A surface that mixes charged and polar side chains with small hydrophobic patches poses an awkward chemical problem: a binder has to cover the greasy parts while finding partners for the polar groups it takes out of water. The largely helical site considered here, on a YlxR family protein from Clostridia, is such a surface, and the binder is a nanobody.

Target sequence: MPRIKKIPKRICVGCKETKNKKEMIRIVRTPDGEVKIDITGKMSGRGAYICRSKECLQTALAGKYLERALQVELPQDLAVDLEKMILGESS

Starting nanobody: QVQLQESGGGLVQPGGSLRLSCAASGDVSRIKVMGWYRQSPGKQRELVATILSDGGTYHVYSVKGRFTISRENAKNAWYLQMNSLKPEDTGVYYCHAPLNPLRESWGQGTQVTVSS

Predicted starting complex, target first:
């Protein structure tokens, strides 16, 4: 019997468009209050998503959309880590 | 296409100031966000600051409080005011317009040298 899966969708906090969760980067605020990049998609906590693009990252940073979505100040190195991930994929 | 051209770089003593300018031409209405990047010798290009068309800004920790990104809408121009410059700020500074995931526009770069 074939398995039917509904593809989960989330809103990118940068461009505000709904997209497949697998096309985005998840940033999570863990129950302990730490903010981390969730590479597996399985970390516990409140999540926010951005597209894998410099435009969406820069928009989310400048608009403070990640801070609003996670209700916490971002770690100092998070923007650097996110850009490294996106640079490796786009250029 | 969007063309970007930086200016305002130069040699300055530590503690000094410079103001970089980025002029855009072409299809400038497509620029929703602009960023300043820098590349120090032997290092990868890194984000310095970014600004939304509505004025929201972000500065990386190493320049926060010393650098200010801004935009002059009437001139299709962006600026990076750099105060309290340090030798580690030395590098080539680029303005960047991420027009979509597959296309982006970079200027040619302007050299900033902070040396005693």
């Amino acid at each position: 019997m074939p398995r039917i899966k509904k593809i989960p969708k989330r809103i990118c906090v940068g461009c505000k468009e709904t997209k497949n969760k697998k096309e985005m980067i998840r940033i999570v605020r863990t129950p302990d209050g730490e903010v981390k990049i969730d590479i597996t998609g399985k970390m516990s906590g409140r999540g926010a998503y951005i597209c894998r693009s410099k435009e969406c990252l820069q928009t989310a940073l400048a608009g403070k959309y990640l801070e609003r979505a996670l209700q916490v100040e971002l770690p100092q190195d998070l923007a650097v880590d996110l850009e490294k991930m996106i640079l490796g994929e786009s250029s | 296409q969007v063309q970007l051209q930086e200016s305002g770089g130069g040699l300055v003593q530590p503690g000094g100031s410079l103001r970089l300018s980025c002029a855009a031409s072409g299809d400038v209405s497509r620029i929703k966000v602009m960023g300043w990047y820098r590349q120090s010798p032997g290092k990868q290009r890194e984000l310095v600051a970014t600004i939304l068309s509505d004025g929201g800004t972000y500065h990386v920790y190493s320049v926060k409080g010393r650098f200010t990104i801004s935009r002059e809408n009437a001139k299709n121009a962006w600026y990076l005011q750099m105060n309290s410059l340090k030798p580690e700020d030395t590098g080539v500074y680029y303005c960047h317009a991420p027009l979509n995931p597959l296309r982006e526009s970079w200027g040619q770069g302007t050299q900033v040298t902070v040396s005693s």

All structures and effects here come from computation, not from experiment. Residues are numbered sequentially along each chain, not by an antibody scheme. Each candidate makes replacements in the incumbent, the best nanobody so far.

## Candidate 1

Problem: What does Tyr58→Trp do in the binder's CDR2 loop?

Solution: It is predicted to improve binding and is carried forward. Tyrosine lies against target Leu61, Ala62 and Ala79; tryptophan keeps Leu61 and Ala79. Binder Leu47 gains contact with target Gln58, while binder Tyr37 lets go of target Glu83. The broader ring may cover the hydrophobic patch better.

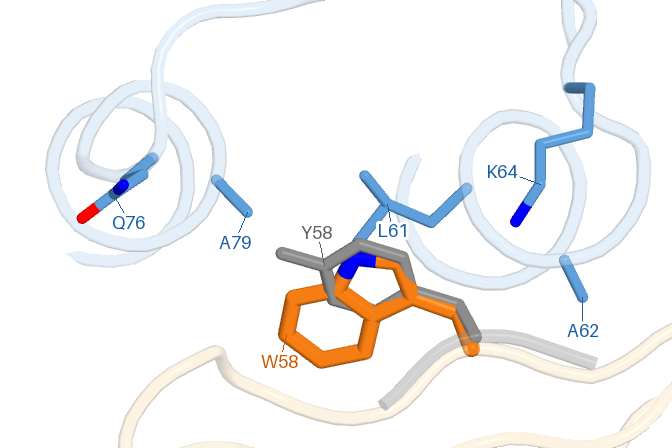
Tyr58→Trp near target Leu61 and Ala79, with the old side chain gray, the new one orange and target residues blue. Throughout, dashed lines are the polar contacts of just the one model drawn; the text goes by what most predictions agree on, which may be fewer bonds.

## Candidate 2

Problem: How does Thr50→Asn, a polar exchange in CDR2, fare?

Solution: This candidate is predicted to bind far more weakly. Threonine sits against target Gln58, and with asparagine no reliable complex emerges. Threonine's compact, branched shape may matter as much as its polarity.

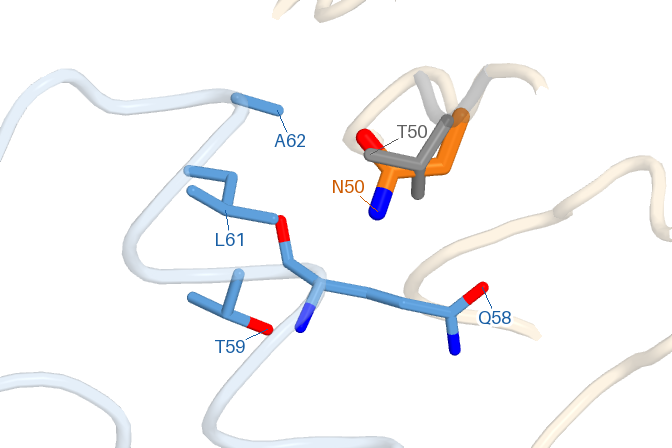
Thr50→Asn, overlaid on the earlier pose, near target Gln58.

## Candidate 3

Problem: What follows from combining Gly56→Glu and Thr57→Ser in CDR2 with Pro98→Leu in CDR3?

Solution: Together they are predicted to impair binding greatly. Glu56 only grazes the target, and position 57 loses its backbone hydrogen bond to target Lys64. Leu98 keeps proline's contact with target Glu55 and adds Lys54. The CDR2 backbone may be disturbed, but no single replacement can be blamed.

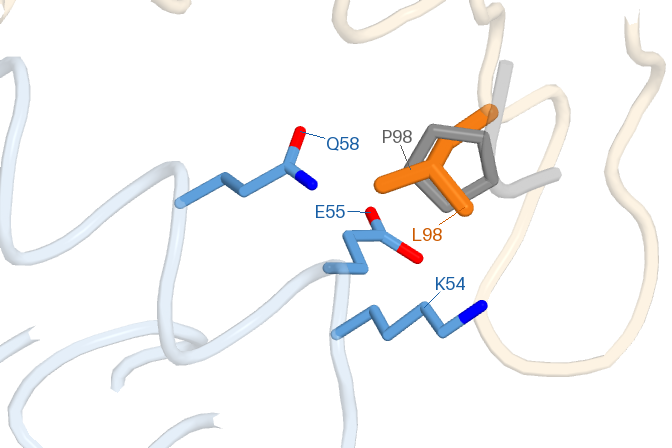
Pro98→Leu beside target Lys54, Glu55 and Gln58.

## Candidate 4

Problem: What happens when Gly35→Glu adds an acid to CDR1?

Solution: Much weaker binding is predicted. Glycine just brushes target Gln58, and the variant cannot be placed with confidence. A long, charged side chain probably lacks room here.

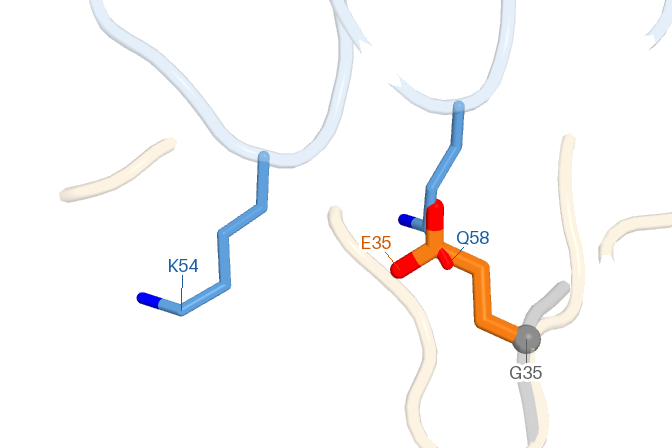
Gly35→Glu, superimposed on the earlier pose, near target Lys54 and Gln58.

## Candidate 5

Problem: How does CDR2 respond to Leu52→Tyr?

Solution: The replacement is predicted to impair binding severely. Leucine rests on target Thr59 and Ala62, whereas tyrosine yields no dependable arrangement. These small helix residues may leave little depth for a rigid ring.

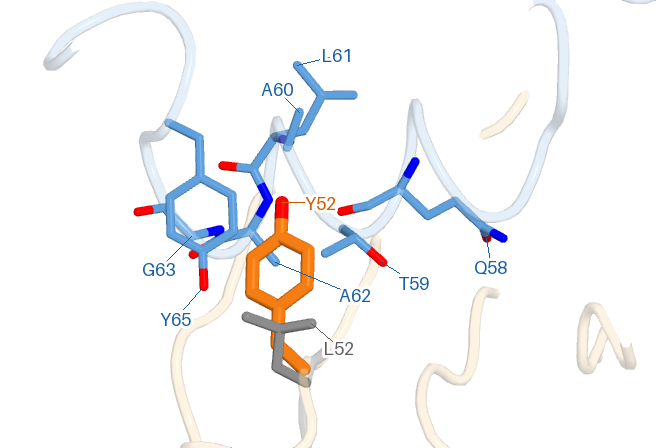
Leu52→Tyr, laid onto the earlier pose, beside target Thr59 and Ala62.

## Candidate 6

Problem: What does removing a CDR3 charge with Glu104→Ser do?

Solution: The candidate is predicted to bind more weakly. Glutamate forms a salt bridge with target Lys54, while the short, neutral serine finds no lasting partner. New packing elsewhere, including binder Pro98 against that lysine, apparently cannot compensate.

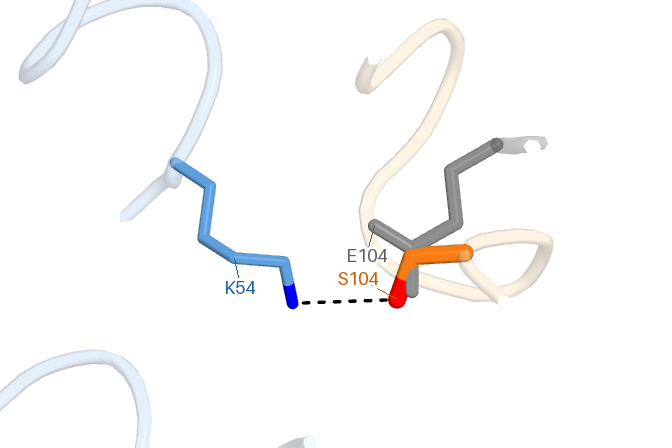
Glu104→Ser beside target Lys54.

## Candidate 7

Problem: What about Leu52→Phe, a ring without tyrosine's hydroxyl?

Solution: It too is predicted to bind far more weakly. Leucine's fit against target Thr59 and Ala62 gives way to an uncertain complex. That points to the ring's bulk or shape as the likely trouble.

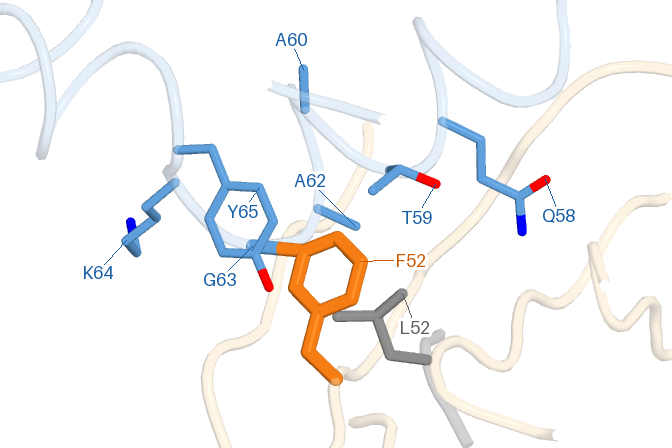
Leu52→Phe near target Thr59, Ala62 and Tyr65.

## Candidate 8

Problem: How does Pro101→His in CDR3 affect binding?

Solution: Tighter binding is predicted, and this becomes the incumbent. Proline has no persistent contact in the preceding incumbent. Histidine nestles against target Cys15, Cys51 and Ser53 and hydrogen bonds to Lys19 and Glu55. Its flat ring, with nitrogens that can donate and accept hydrogen bonds, seems suited to this mixed patch.

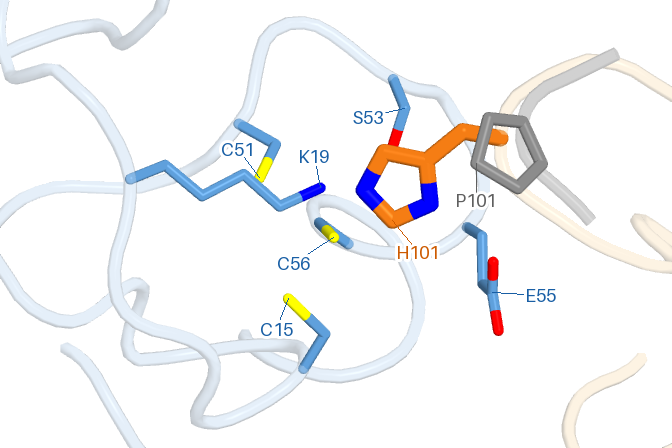
Pro101→His among target Cys15, Lys19, Cys51, Ser53 and Glu55.

## Candidate 9

Problem: One position earlier, what does Asn100→Tyr do?

Solution: It is predicted to impair binding sharply. Asparagine only skims target Glu55, and the variant has no trustworthy placement. So slight a contact does not explain the loss, though loop shape might.

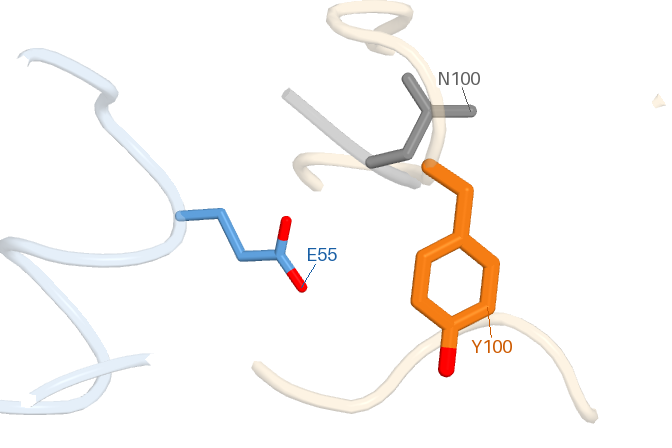
Asn100→Tyr, overlaid on the earlier pose, near target Glu55.

## Candidate 10

Problem: What happens when Leu52→Ser shrinks this CDR2 side chain?

Solution: The nanobody is predicted to bind more weakly. Serine loses target Thr59 and scarcely reaches Ala62, suggesting that leucine's hydrophobic bulk is useful. Farther away, binder His101 loses its contact with target Cys15 and its hydrogen bond to Glu55.

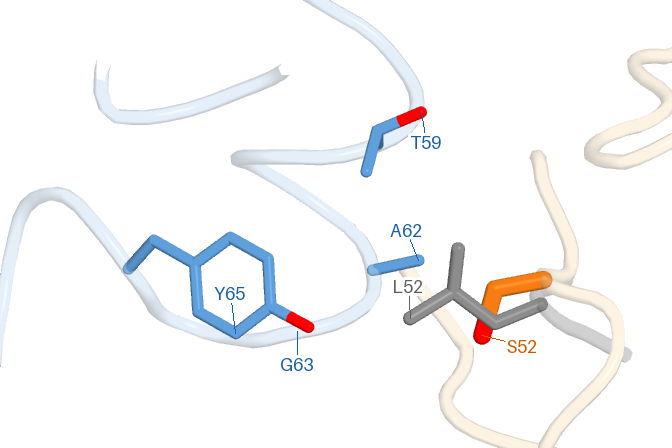
Leu52→Ser beside target Thr59 and Ala62.

## Candidate 11

Problem: How does the nonpolar replacement Thr50→Leu fare?

Solution: Binding is predicted to be much weaker. Threonine both touches and hydrogen bonds to target Gln58; leucine touches Gln58 and Leu61 but cannot supply that bond. Binder Leu47 also loses its backbone hydrogen bond to target Glu83. Covering an amide while removing its partner is probably costly.

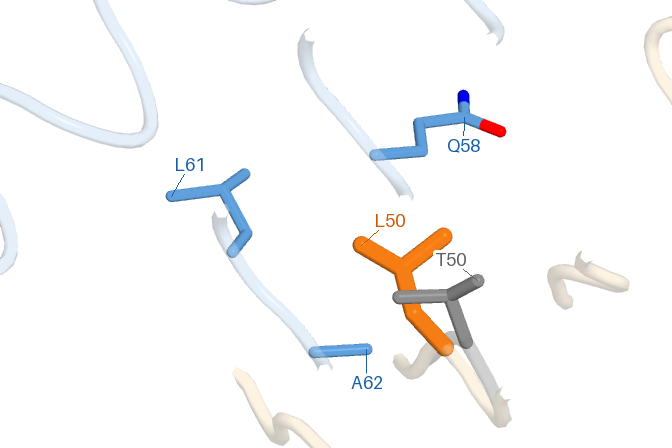
Thr50→Leu near target Gln58 and Leu61.

## Candidate 12

Problem: What does a positive charge, Pro98→Arg, do in CDR3?

Solution: It is predicted to impair binding greatly. Proline lies against target Glu55, yet arginine produces no convincing complex despite the opposite charges. Its length may be hard to accommodate, and target Lys54 could repel it.

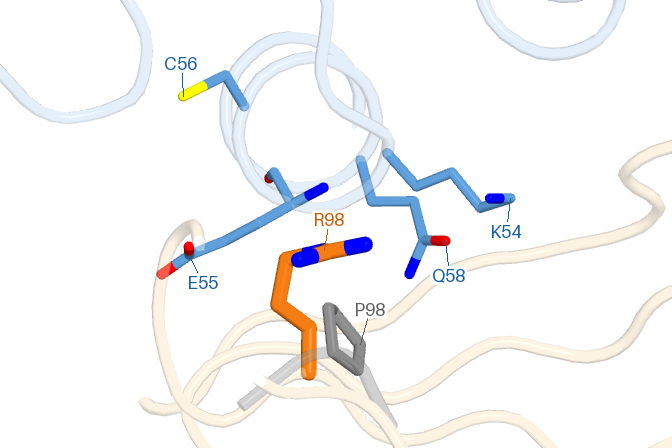
Pro98→Arg, superimposed on the earlier pose, near target Lys54 and Glu55.

## Candidate 13

Problem: What comes of Gly35→Tyr, Thr50→His and His101→Tyr together?

Solution: The combination is predicted to bind far more weakly. It replaces two hydrogen-bonding side chains and the glycine beside target Gln58, leaving the binding geometry unresolved. Crowding around that glutamine is plausible, but the effects cannot be separated.

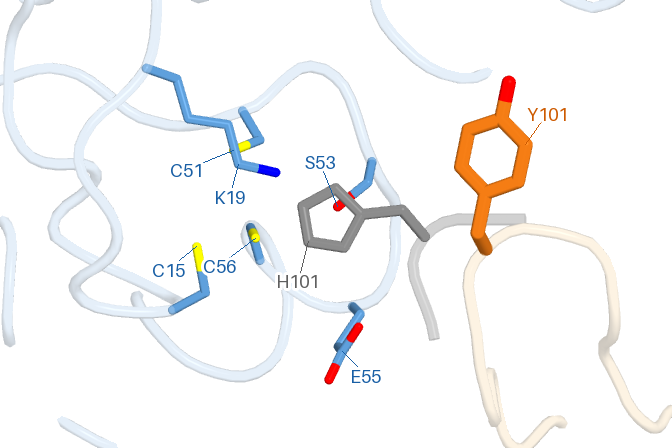
His101→Tyr, laid onto the earlier pose, near target Cys15, Lys19 and Glu55.

## Candidate 14

Problem: How does exchanging a ring for a charge, Trp58→Lys, turn out?

Solution: Far weaker binding is predicted. Tryptophan covers target Leu61 and Ala79, while the lysine variant finds no credible placement. A flexible, charged chain is presumably a poor cover for this nonpolar patch.

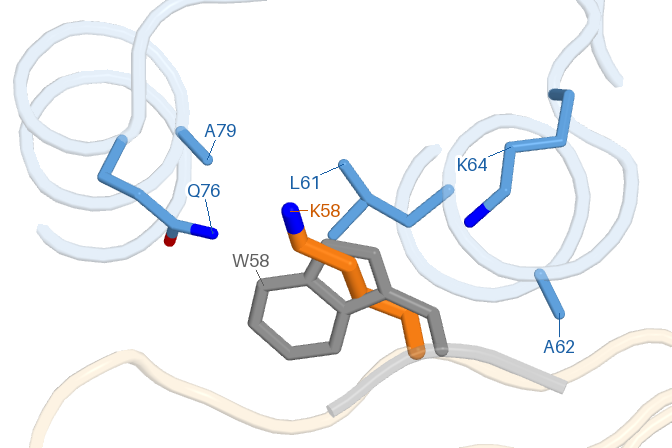
Trp58→Lys near target Leu61, Lys64 and Ala79.

## Candidate 15

Problem: What does Gly56→Ile do in CDR2?

Solution: It is predicted to impair binding severely. Isoleucine presses on target Ala62, which glycine hardly reaches, but binder His101 loses its hydrogen bond to target Glu55. The contacts explain little; the loop may need glycine's backbone freedom, which would also fit candidate 3.

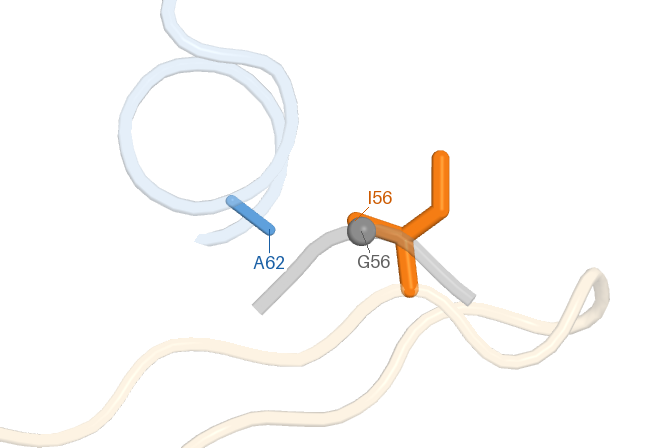
Gly56→Ile beside target Ala62.

## Candidate 16

Problem: How does a small amide, Pro98→Asn, compare?

Solution: Predicted binding is essentially unchanged, so proline stays. Asparagine keeps the contact with target Glu55 and hydrogen bonds to its backbone and to Gln58. Meanwhile, binder His101 loses contact with target Cys51 and Ser53, so gains and losses may cancel.

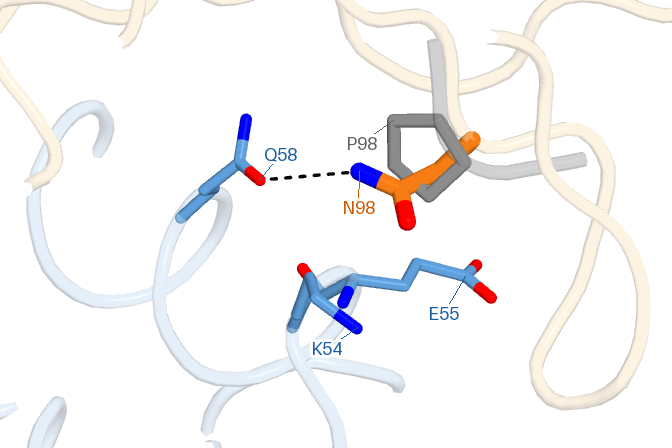
Pro98→Asn beside target Glu55 and Gln58.

## Candidate 17

Problem: What results from Met34→Tyr in CDR1 with His96→Gln and Arg103→Glu in CDR3?

Solution: The candidate is predicted to bind more tightly, and all three are carried forward. Gln96 keeps histidine's hydrogen bond to target Gln58 but drops its contact with Lys54. Before and after, position 34 only brushes target Gln58 and position 103 has no stable contact. Binder Tyr37 switches its hydrogen bond from target Gln58 to Glu83, and binder Val33 gains contact with target Glu55. The benefit may be indirect and cannot be assigned to one replacement.

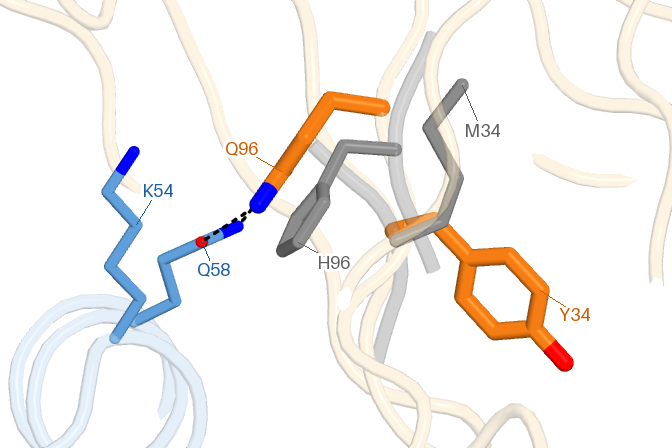
His96→Gln and Met34→Tyr with target Lys54 and Gln58.

## Candidate 18

Problem: How do Gly35→Ser, Leu52→Asn and Glu104→Tyr act together?

Solution: They are predicted to impair binding. Ser35 gains a hydrogen bond to target Gln58, but binder Thr50 loses its own. Asn52 holds target Ala62 without Thr59, and Tyr104 touches target Lys54 without a salt bridge. These losses echo candidates 10 and 6, though their shares are unknown.

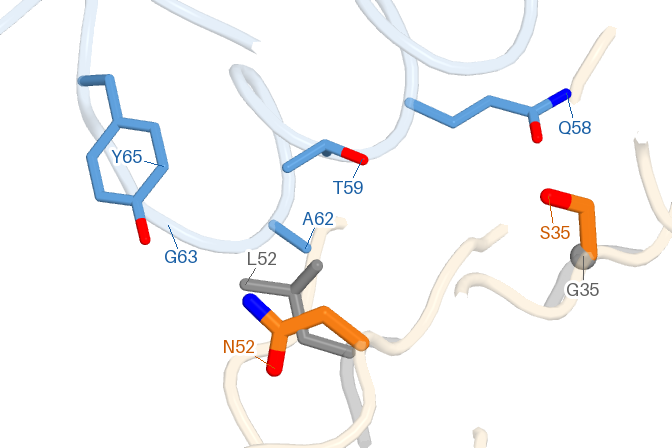
Leu52→Asn and Gly35→Ser near target Gln58, Thr59 and Ala62.

## The resulting design

Candidate 17 is the best overall and is predicted to bind far more tightly than the starting nanobody. It carries Met34→Tyr, Tyr58→Trp, His96→Gln, Pro101→His and Arg103→Glu.

Final sequence: QVQLQESGGGLVQPGGSLRLSCAASGDVSRIKVYGWYRQSPGKQRELVATILSDGGTWHVYSVKGRFTISRENAKNAWYLQMNSLKPEDTGVYYCQAPLNHLEESWGQGTQVTVSS

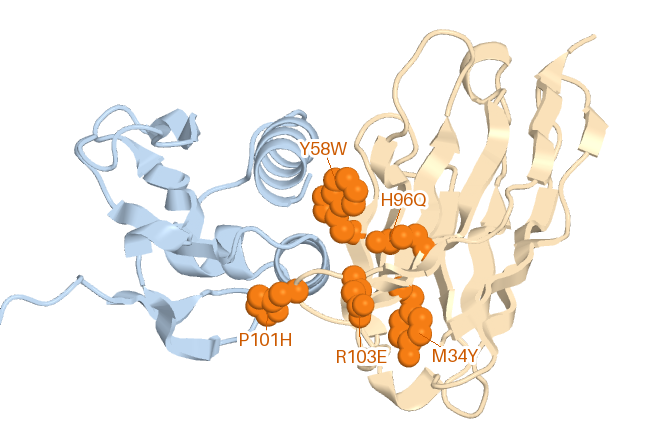
The final complex, with the target pale blue, the binder pale orange and side chains that differ from the start as orange spheres.

## What this target wants

The predictions favor polar partners for target Gln58, supplied by binder Thr50 and Gln96, with well-fitted hydrophobic groups alongside: tryptophan at binder position 58 over target Leu61 and Ala79, and leucine at 52 against target Thr59 and Ala62. In CDR3, they favor histidine at 101, which combines packing with hydrogen bonds to target Lys19 and Glu55, and glutamate at 104 opposite target Lys54.

On the binder, they argue against aromatic rings or serine at 52, asparagine or leucine at 50, lysine at 58, arginine at 98, tyrosine at 100, and large side chains in place of Gly35 or Gly56. Extra contacts alone do not ensure tighter predicted binding; a new side chain does best when it matches both the space and the polarity of the patch it meets.